# Side-chain choices for a nanobody against an FAD-binding domain

This site posed a mixed chemical problem: small alanines, aromatic tyrosines and acidic aspartates lay together on its strands, bordered by largely nonpolar loops. A binder had to cover the greasy surface while accommodating the charges and backbone groups within it. The target was the FAD-binding FR-type domain of the dihydroorotate dehydrogenase B (NAD(+)) electron transfer subunit homolog from Aquifex aeolicus, and the binder was a 125-residue nanobody. Every structure and binding outcome here came from prediction, not measurement.

Target sequence: LAELNAEVLENTYISGNLYRLTLRIPDKILKQIEPGHFAMIKPSDTYDPMGRRAFAVADIEEHKAVFYYDVYGKGTYLLSKRKPGERLKTFLPLGKRLFS

Starting nanobody: EVQLVESGGGLVQAGGSLRLFCAASGFTSPILVMAWLRQAPGKRREWVAYILGKRMTDYADSVRDRFTISRDNAKNTVSLQMNSLKPEDTAIYFCAASLSVGGGQFASEDFYKHWGQGTQVTVSS

The two are predicted to dock like this:
């Protein structure tokens, strides 16, 4: 588990309400990511009372992690406004396998 | 319009192998999660494996280390390599897909809104 201010590399509308978010993540943290892990990402850098939200890690690549999310509420709406070059307070990796 | 079609099922002796395929067509948005589920005679449908994106995979404990889910470069086709098959693997295997990551409940059948008709796998002793 690590806390970091992750740089937004991409935050792109895909279709319907779906967005793709790509964050720069150090390789040593990426090595710790397993299937079923998620990140807690704060959608805004303001004091906004809507705390951090959980996002499943959809893919990992060299120096980055990819997430998909749907915009359906205020937290995800605020997240969708973040632009490349901005930084998001992020806790990663979190969680355990929920099925066995 | 949208369609999932399974293939590759059949009869195999215990200890043998099969490879299932699922072809997706008619989807205009990316398929984010693809999964295999199975239903044995007299039992409830159970999750077998999922793949999120290109390579984030997980498996039910009963098939871990024997089955491998993978997605080819086109990402409209997912496969399930099944090795060291046992009679208890006998079931109808369904391909399922989601265009959303929702709340992350990828091992729940209720998460998936798109389903194939299923393909029969029979493992004889």
């Amino acid at each position: 588990l690590a806390e970091l201010n992750a740089e937004v590399l991409e935050n792109t509308y895909i279709s319907g309400n779906l967005y793709r978010l790509t964050l720069r993540i150090p390789d040593k943290i990426l090595k710790q990511i397993e299937p079923g892990h998620f990140a807690m990402i704060k959608p805004s850098d303001t004091y906004d009372p809507m705390g951090r939200r959980a996002f499943a890690v959809a893919d990992i690549e060299e120096h980055k992690a990819v997430f998909y999310y749907d915009v359906y509420g205020k937290g995800t709406y605020l997240l969708s406004k973040r632009k490349p070059g901005e930084r998001l307070k992020t806790f990663l990796p979190l969680g355990k396998r929920l099925f066995s | 319009e949208v369609q999932l079609v399974e293939s590759g099922g059949g009869l195999v002796q215990a200890g043998g192998s099969l490879r299932l395929f699922c072809a997706a067509s008619g989807f205009t948005s990316p398929i984010l999660v693809m999964a295999w589920l199975r239903q044995a005679p007299g039992k409830r449908r159970e999750w077998v494996a999922y793949i999120l994106g290109k390579r984030m995979t997980d498996y039910a404990d009963s098939v871990r280390d024997r089955f491998t889910i993978s997605r080819d470069n086109a990402k409209n086709t997912v496969s399930l390599q099944m090795n060291s098959l046992k009679p208890e693997d006998t079931a109808i295997y369904f391909c399922a897909a989601s265009l959303s990551v929702g709340g992350g409940q990828f091992a729940s059948e209720d998460f998936y809104k798109h389903w194939g008709q299923g393909t029969q796998v029979t493992v004889s002793s």

Numbering ran sequentially along each chain, without an antibody scheme. Each candidate was made from, and compared with, the current lead, meaning the best design up to that point. All mutations were in the binder.

## R55L

R55, in CDR2, formed a salt bridge with target D59 and a hydrogen bond to the backbone of target I60. With leucine there, engagement was predicted to be impaired, and the starting design remained the current lead. The candidate could not be placed reliably, but leucine can make neither polar bond, which probably explained the loss.

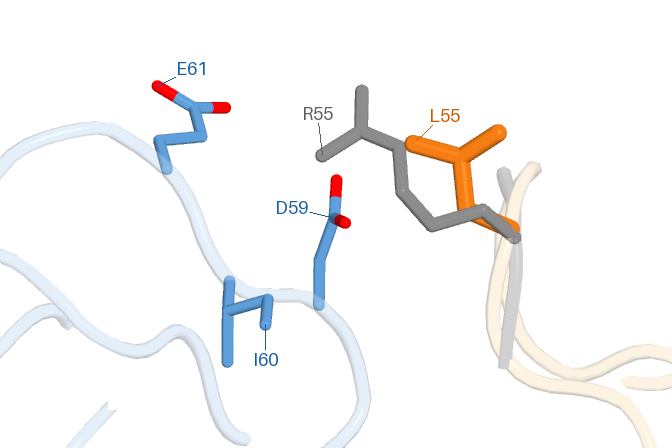
R55L overlaid on the earlier pose near D59, I60 and E61, with the old side chain gray, the new one orange and target residues blue. Throughout, dashed lines are the polar contacts of just the one model drawn; only those that persist from model to model count as bonds in the text.

## L52W/M56W/V101I

L52 and M56 in CDR2 both rested on target A58, while V101 in CDR3 lay against target Y68. Following these mutations, the binder was expected to bind less tightly, and none was kept. No dependable pose emerged. Two tryptophans may have crowded the same patch, although no single mutation could be blamed.

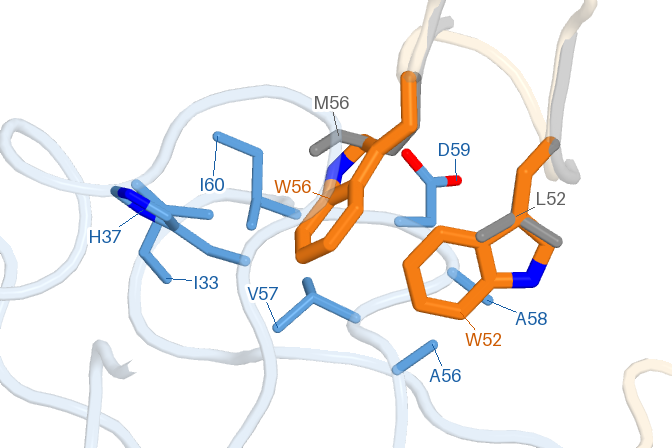
L52W and M56W overlaid on the earlier pose, near target I33, H37 and A56 through I60.

## L52F

The leucine at binder position 52 touched only target A58. Modelling suggested that phenylalanine enhanced recognition, and this candidate became the current lead.

The ring covered target A56, V57, A58 and Y68. Binder M56 also reached target P35, and binder V101 added packing on target Y69 and a backbone hydrogen bond to target D70. The small alanines probably left room for a broad, flat side chain to lie close to the strand.

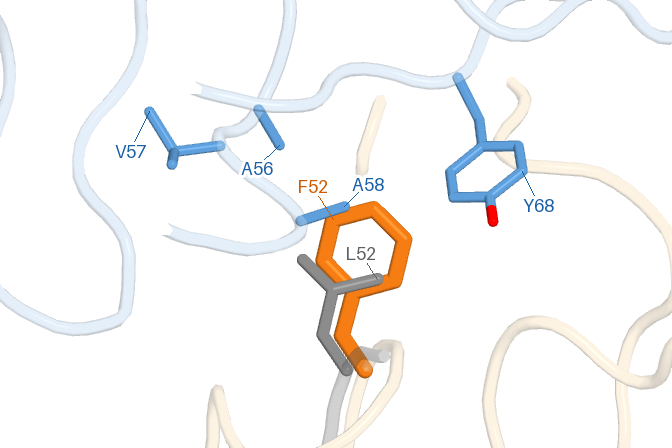
L52F with target A56, V57, A58 and Y68.

## L32I

L32, in CDR1, sat against target L18 and Y68. The predicted interface with isoleucine was better than that of the current lead, so L32I was carried forward.

I32 kept the same partners. Elsewhere, binder K54 gained contact with target D59 and a salt bridge to E61, binder R55 settled against target I60, and binder F106 left target A56. Branching nearer the backbone may have adjusted how the loops sat, but the local contacts did not explain the gain.

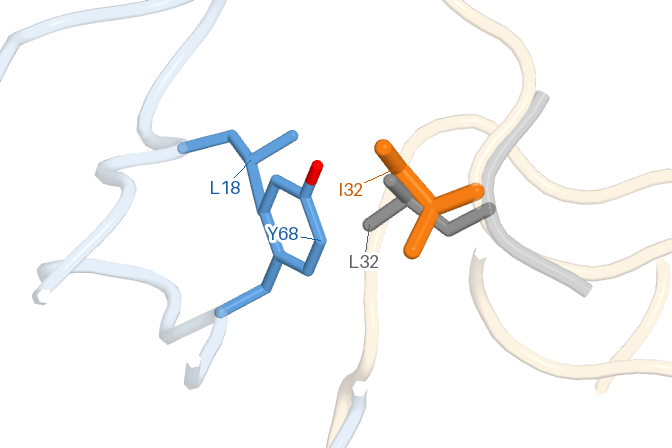
L32I with target L18 and Y68.

## G102L

G102, in CDR3, hydrogen-bonded through its backbone to target D70. The modelled interaction of the leucine variant kept about the strength of the current lead, which stayed unchanged. L102 retained that bond and leaned on target D70 and Y72. Binder S100 gained a hydrogen bond to D70, while binder K54 lost its bridge to target E61. There appeared to be room for leucine, with little reward for it.

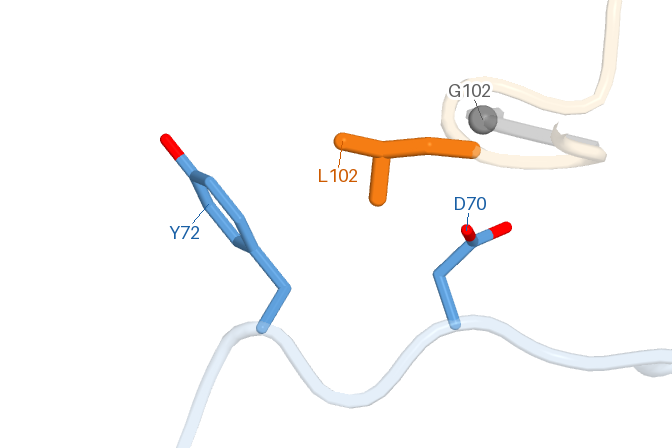
G102L with target D70 and Y72.

## M56Y

Binder M56 now stretched across target P35 and V57 through I60. With tyrosine in its place, engagement was predicted to suffer, and methionine stayed.

Y56 lay instead on target G36 and A56 and hydrogen-bonded to the backbone of target L98. Binder R55 lost both polar bonds, and binder F52 lost target V57. The rigid ring seemed to need a different berth, unsettling its neighbors.

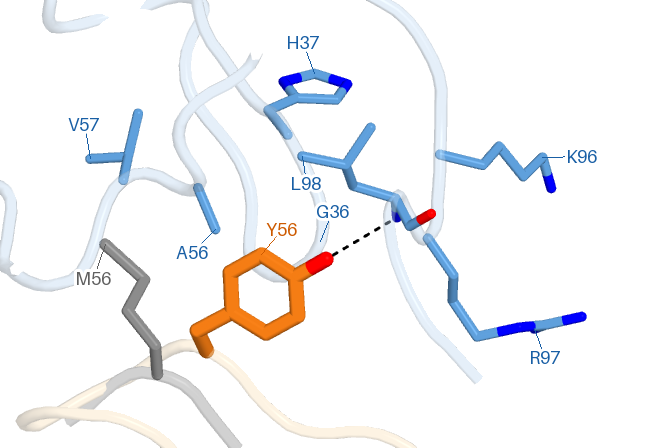
M56Y with target G36, H37, A56, V57 and L98.

## G104A

G104, in CDR3, only grazed target F99. After the change to alanine, the binder was expected to bind about as tightly as the current lead, and the mutation was not adopted. A104 brushed target A56, and binder V101 lost contact with target Y69. A methyl group at this fringe probably buried too little surface to matter.

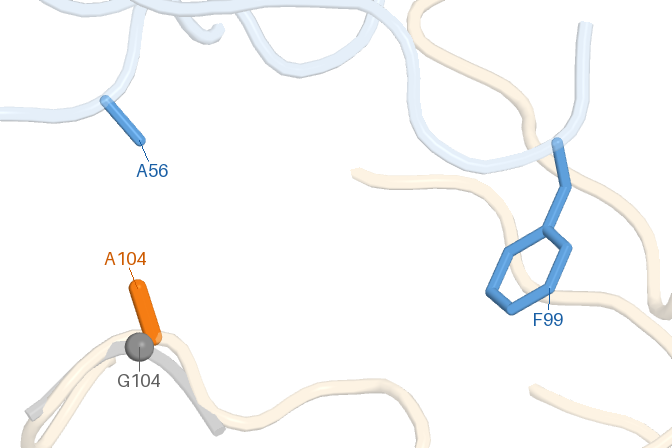
G104A with target A56 and F99.

## R55A/M56Y/G104E

Binder R55 held target D59 and I60, M56 spanned target P35 and V57 through I60, and G104 skimmed target F99. Modelling suggested that the three mutations severely hindered recognition, and they were dropped. The pose was too uncertain to read. Removing arginine's polar bonds plausibly compounded the cost of M56Y, while the part played by G104E remained unknown.

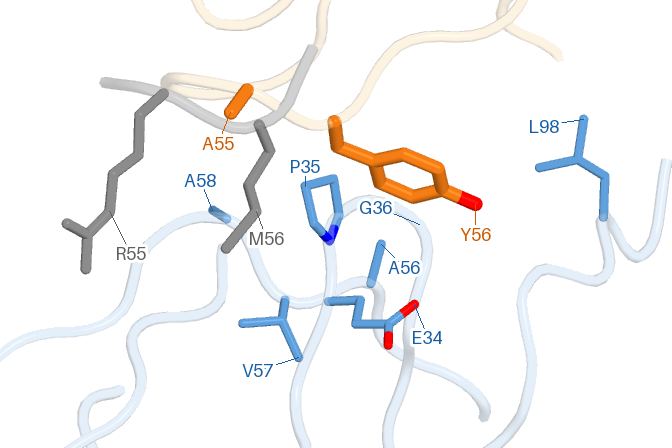
M56Y and R55A with target E34 through G36, A56 through A58, and L98.

## R55W

Binder R55 paired with target D59, and both hydrogen-bonded to and rested on target I60. The computed interaction of the tryptophan variant lost strength against the current lead, so arginine stayed.

W55 spread over target I33, E34, P35, V57 and I60. Binder K54 lost its bridge to D59, and binder M56 lost D59 and I60. Wider packing apparently could not replace the charge pairing and backbone bond, consistent with R55L.

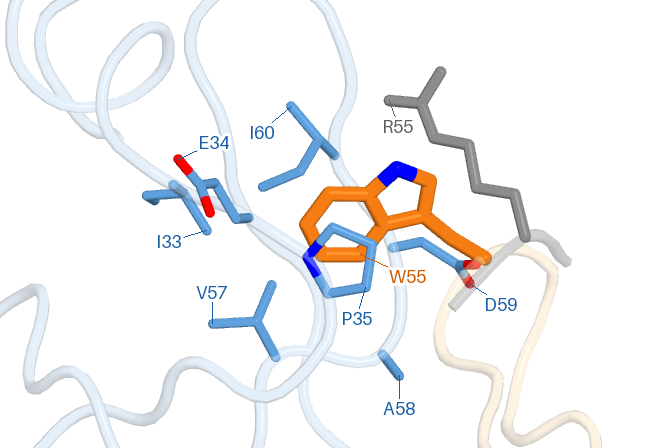
R55W with target I33 through P35 and V57 through I60.

## S29I/K54N/M56Y

S29 in CDR1 hydrogen-bonded to target S15, K54 in CDR2 bridged to target D59 and E61, and M56 lay along target P35 and V57 through I60. With all three mutated, engagement was predicted to be greatly impaired, and the current lead stood.

I29 touched target S15, and N54 hydrogen-bonded to target D59 and the A58 backbone. Y56 again turned toward target G36, A56 and L98, also reaching F99, and binder R55 again lost its polar bonds. The larger drop than with M56Y alone suggested an added cost from one or both companions.

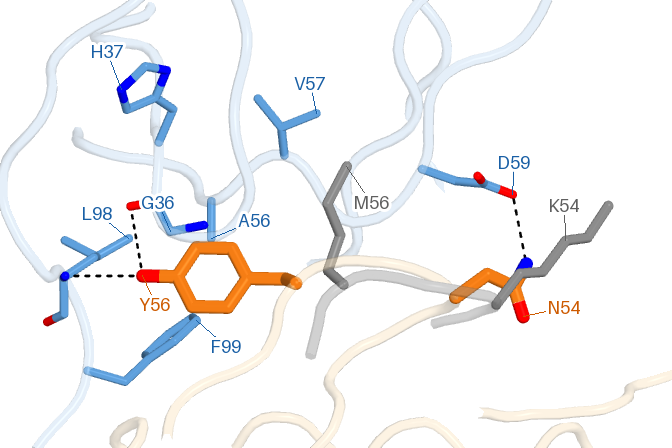
M56Y and K54N with target G36, A56, D59, L98 and F99.

## M56V/T57L/A107R

Beside M56 and its broad footprint, T57 in CDR2 just reached target P35, while A107 in CDR3 lightly met target S100. Following these mutations, the binder was expected to bind far less tightly, and all were discarded.

The pose shifted, and binder K54 lost its salt bridges. V56 made only glancing contacts, L57 found no consistent partner, and R107 touched target S100 but sat near the positive target R97. Lost packing and charge repulsion may both have contributed.

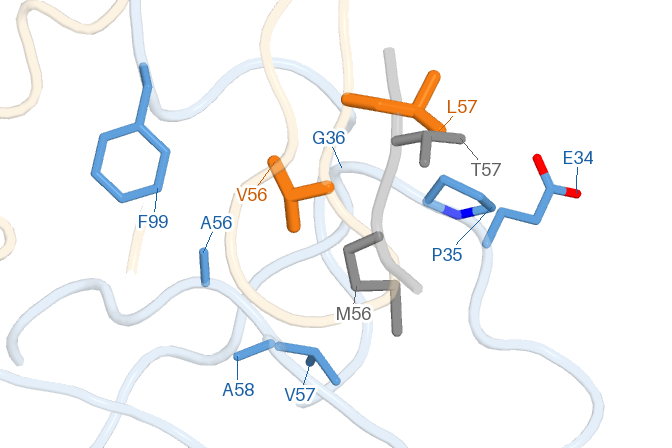
M56V and T57L with target P35, G36, A56, V57 and F99.

## G103E

G103, in CDR3, had no lasting contact with the target. Modelling suggested that glutamate left recognition essentially unaffected, and glycine was retained. E103 likewise found no partner. Binder K54 lost its bridges to target D59 and E61 without evident cost, implying that these mattered less than the bonds made by R55.

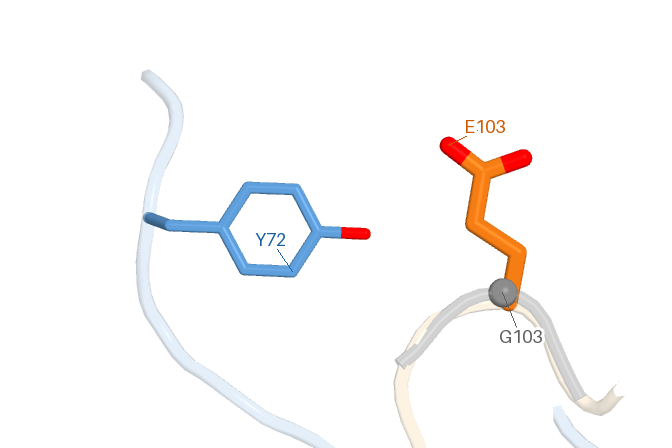
G103E with target Y72.

## F52V

Binder F52 covered target A56, V57, A58 and Y68. The predicted interface with valine was far worse than that of the current lead, so phenylalanine stayed. V52 reached only A58, and binder M56 lost target P35 and I60, although binder F106 regained target A56. Valine was probably too short to fill the space the ring had occupied.

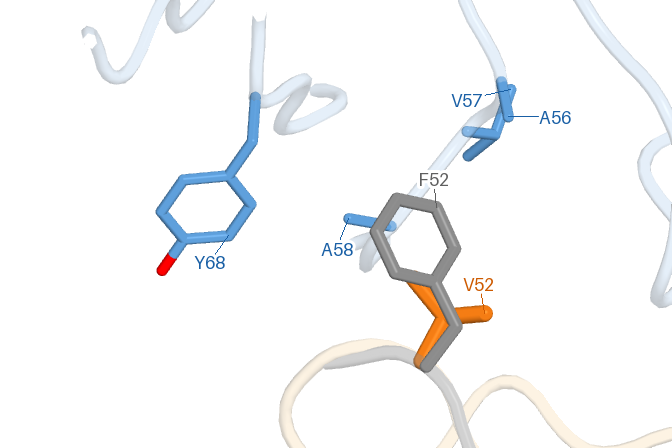
F52V with target A56, V57, A58 and Y68.

## M56W

The flexible chain of binder M56 followed target P35 and V57 through I60. The modelled interaction of the tryptophan variant was weaker than that of the current lead, and it was set aside.

W56 kept those partners, added target I33 and E34, and hydrogen-bonded to the V57 and A58 backbone. However, binder K54 lost its bridge to target E61, and binder R55 its packing on I60. The richer contacts did not explain the result, though the bulk may have strained the loop.

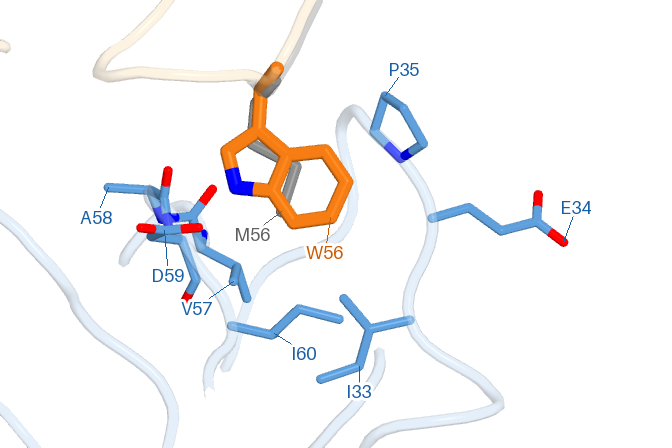
M56W with target I33 through P35 and V57 through I60.

## F52M

The ring of binder F52 linked target A56 through A58 with Y68. With methionine there, engagement was predicted to fall sharply, and the current lead was kept. M52 touched A56 and A58 but missed V57 and Y68, and binder K54 lost its acidic partners. Together with the leucine and valine results, this suggested that the patch needed a flat ring as well as hydrophobicity.

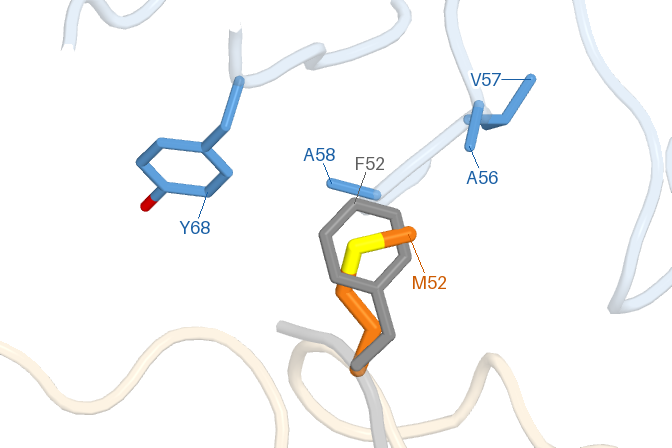
F52M with target A56, V57, A58 and Y68.

## G53A/D58V/G102L

In CDR2, G53 grazed target A58 and D58 formed a salt bridge with target R97. In CDR3, the G102 backbone bonded to target D70. Following these mutations, the binder was expected to bind more tightly, and all three entered the current lead.

A53 pressed on target A58, V58 traded the salt bridge for packing on target P35 and L98, and L102 kept its bond while covering target D70 and Y72. Binder S100 also bonded to D70, and binder F106 returned to target A56. Since G102L alone had been neutral, the gain probably involved the added nonpolar contact in CDR2, but positions 53 and 58 were not tested separately.

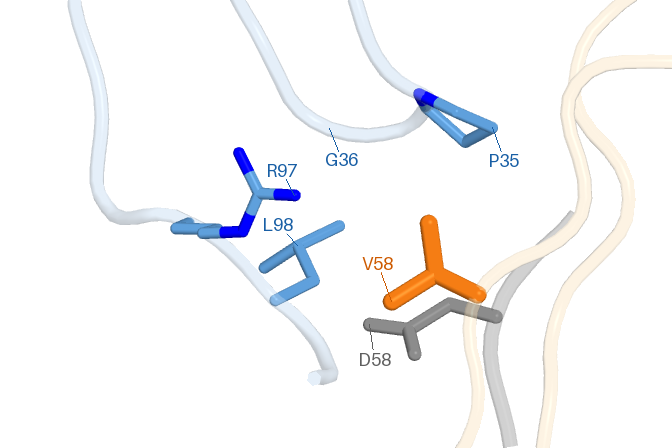
D58V with target P35, G36, R97 and L98.

## M56N

In the current lead, binder M56 contacted target P35, V57, A58 and D59. Modelling suggested that asparagine hindered recognition, and it was not kept. N56 touched P35 and hydrogen-bonded to the V57 backbone, while binder F106 lost target A56. The shorter, polar side chain apparently gave up more in packing than its bond returned.

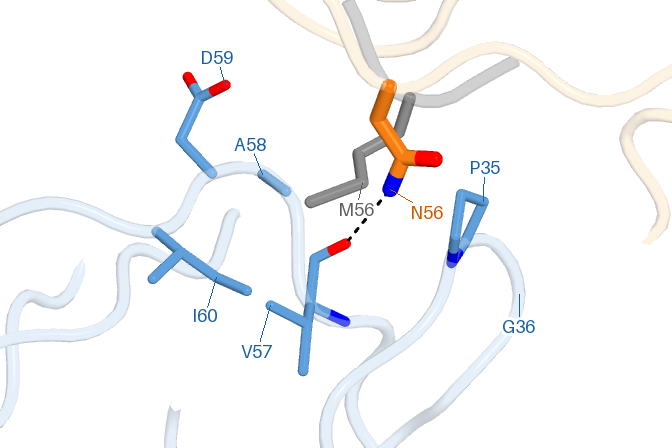
M56N with target P35, G36 and V57 through I60.

## S29D/A53G/V58D

Binder S29 only skimmed target S15, A53 rested on target A58, and V58 lay against target P35 and L98. The predicted interface for this candidate was worse than that of the current lead, which was retained.

D29 contacted S15, G53 scarcely reached A58, and D58 had no stable partner, failing to recover its bridge to target R97. With L102 still present, the loss supported a role for A53, V58 or both, although S29D could also have contributed.

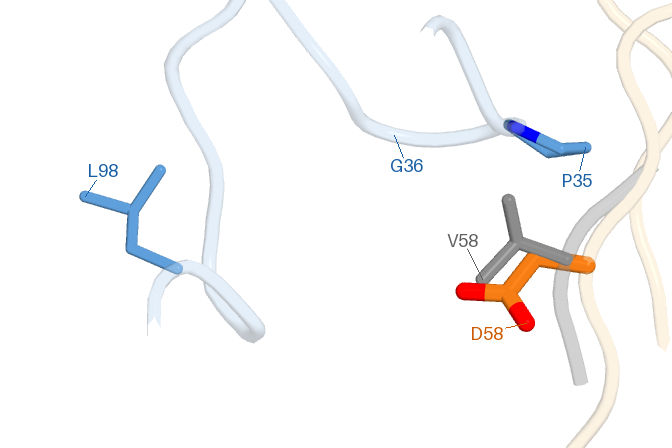
V58D with target P35, G36 and L98.

## The design carrying L32I/L52F/G53A/D58V/G102L

The best design overall carried these five mutations. Its predicted binding was far better than that of the starting nanobody, and its interface was modelled with confidence.

Final nanobody: EVQLVESGGGLVQAGGSLRLFCAASGFTSPIIVMAWLRQAPGKRREWVAYIFAKRMTVYADSVRDRFTISRDNAKNTVSLQMNSLKPEDTAIYFCAASLSVLGGQFASEDFYKHWGQGTQVTVSS

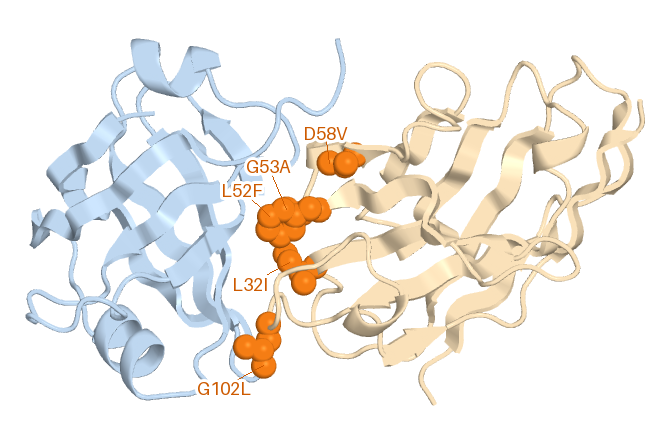
The whole final complex, with the target pale blue, the binder pale orange and the side chains that differ from the start as orange spheres.

## What the target wanted from a binder

The predictions favored a CDR2 fitted closely to target A56 through I60. Binder position 52 did best with phenylalanine, whose ring also reached target Y68. Position 55 favored arginine, pairing with target D59 and the I60 backbone, and position 56 favored slender, flexible methionine beside target P35. Alanine at 53 and valine at 58 were favored as part of a set, adding nonpolar contact with target A58, P35 and L98.

Around that core, isoleucine was preferred to leucine at binder position 32, against target Y68, and binder P30 rested on target I14. CDR3 residues 100 to 102 hydrogen-bonded to target D70, while positions 102 to 104 each tolerated the single substitution tried.

The predictions argued against aliphatic residues or methionine at 52, uncharged replacements at 55, and bulky aromatic or short side chains at 56. A positive charge near target R97 was also suspect, though never tested alone. Extra contacts were an unreliable guide: tryptophan at 55 or 56 touched more of the target, yet cost its neighbors contacts and lowered predicted binding.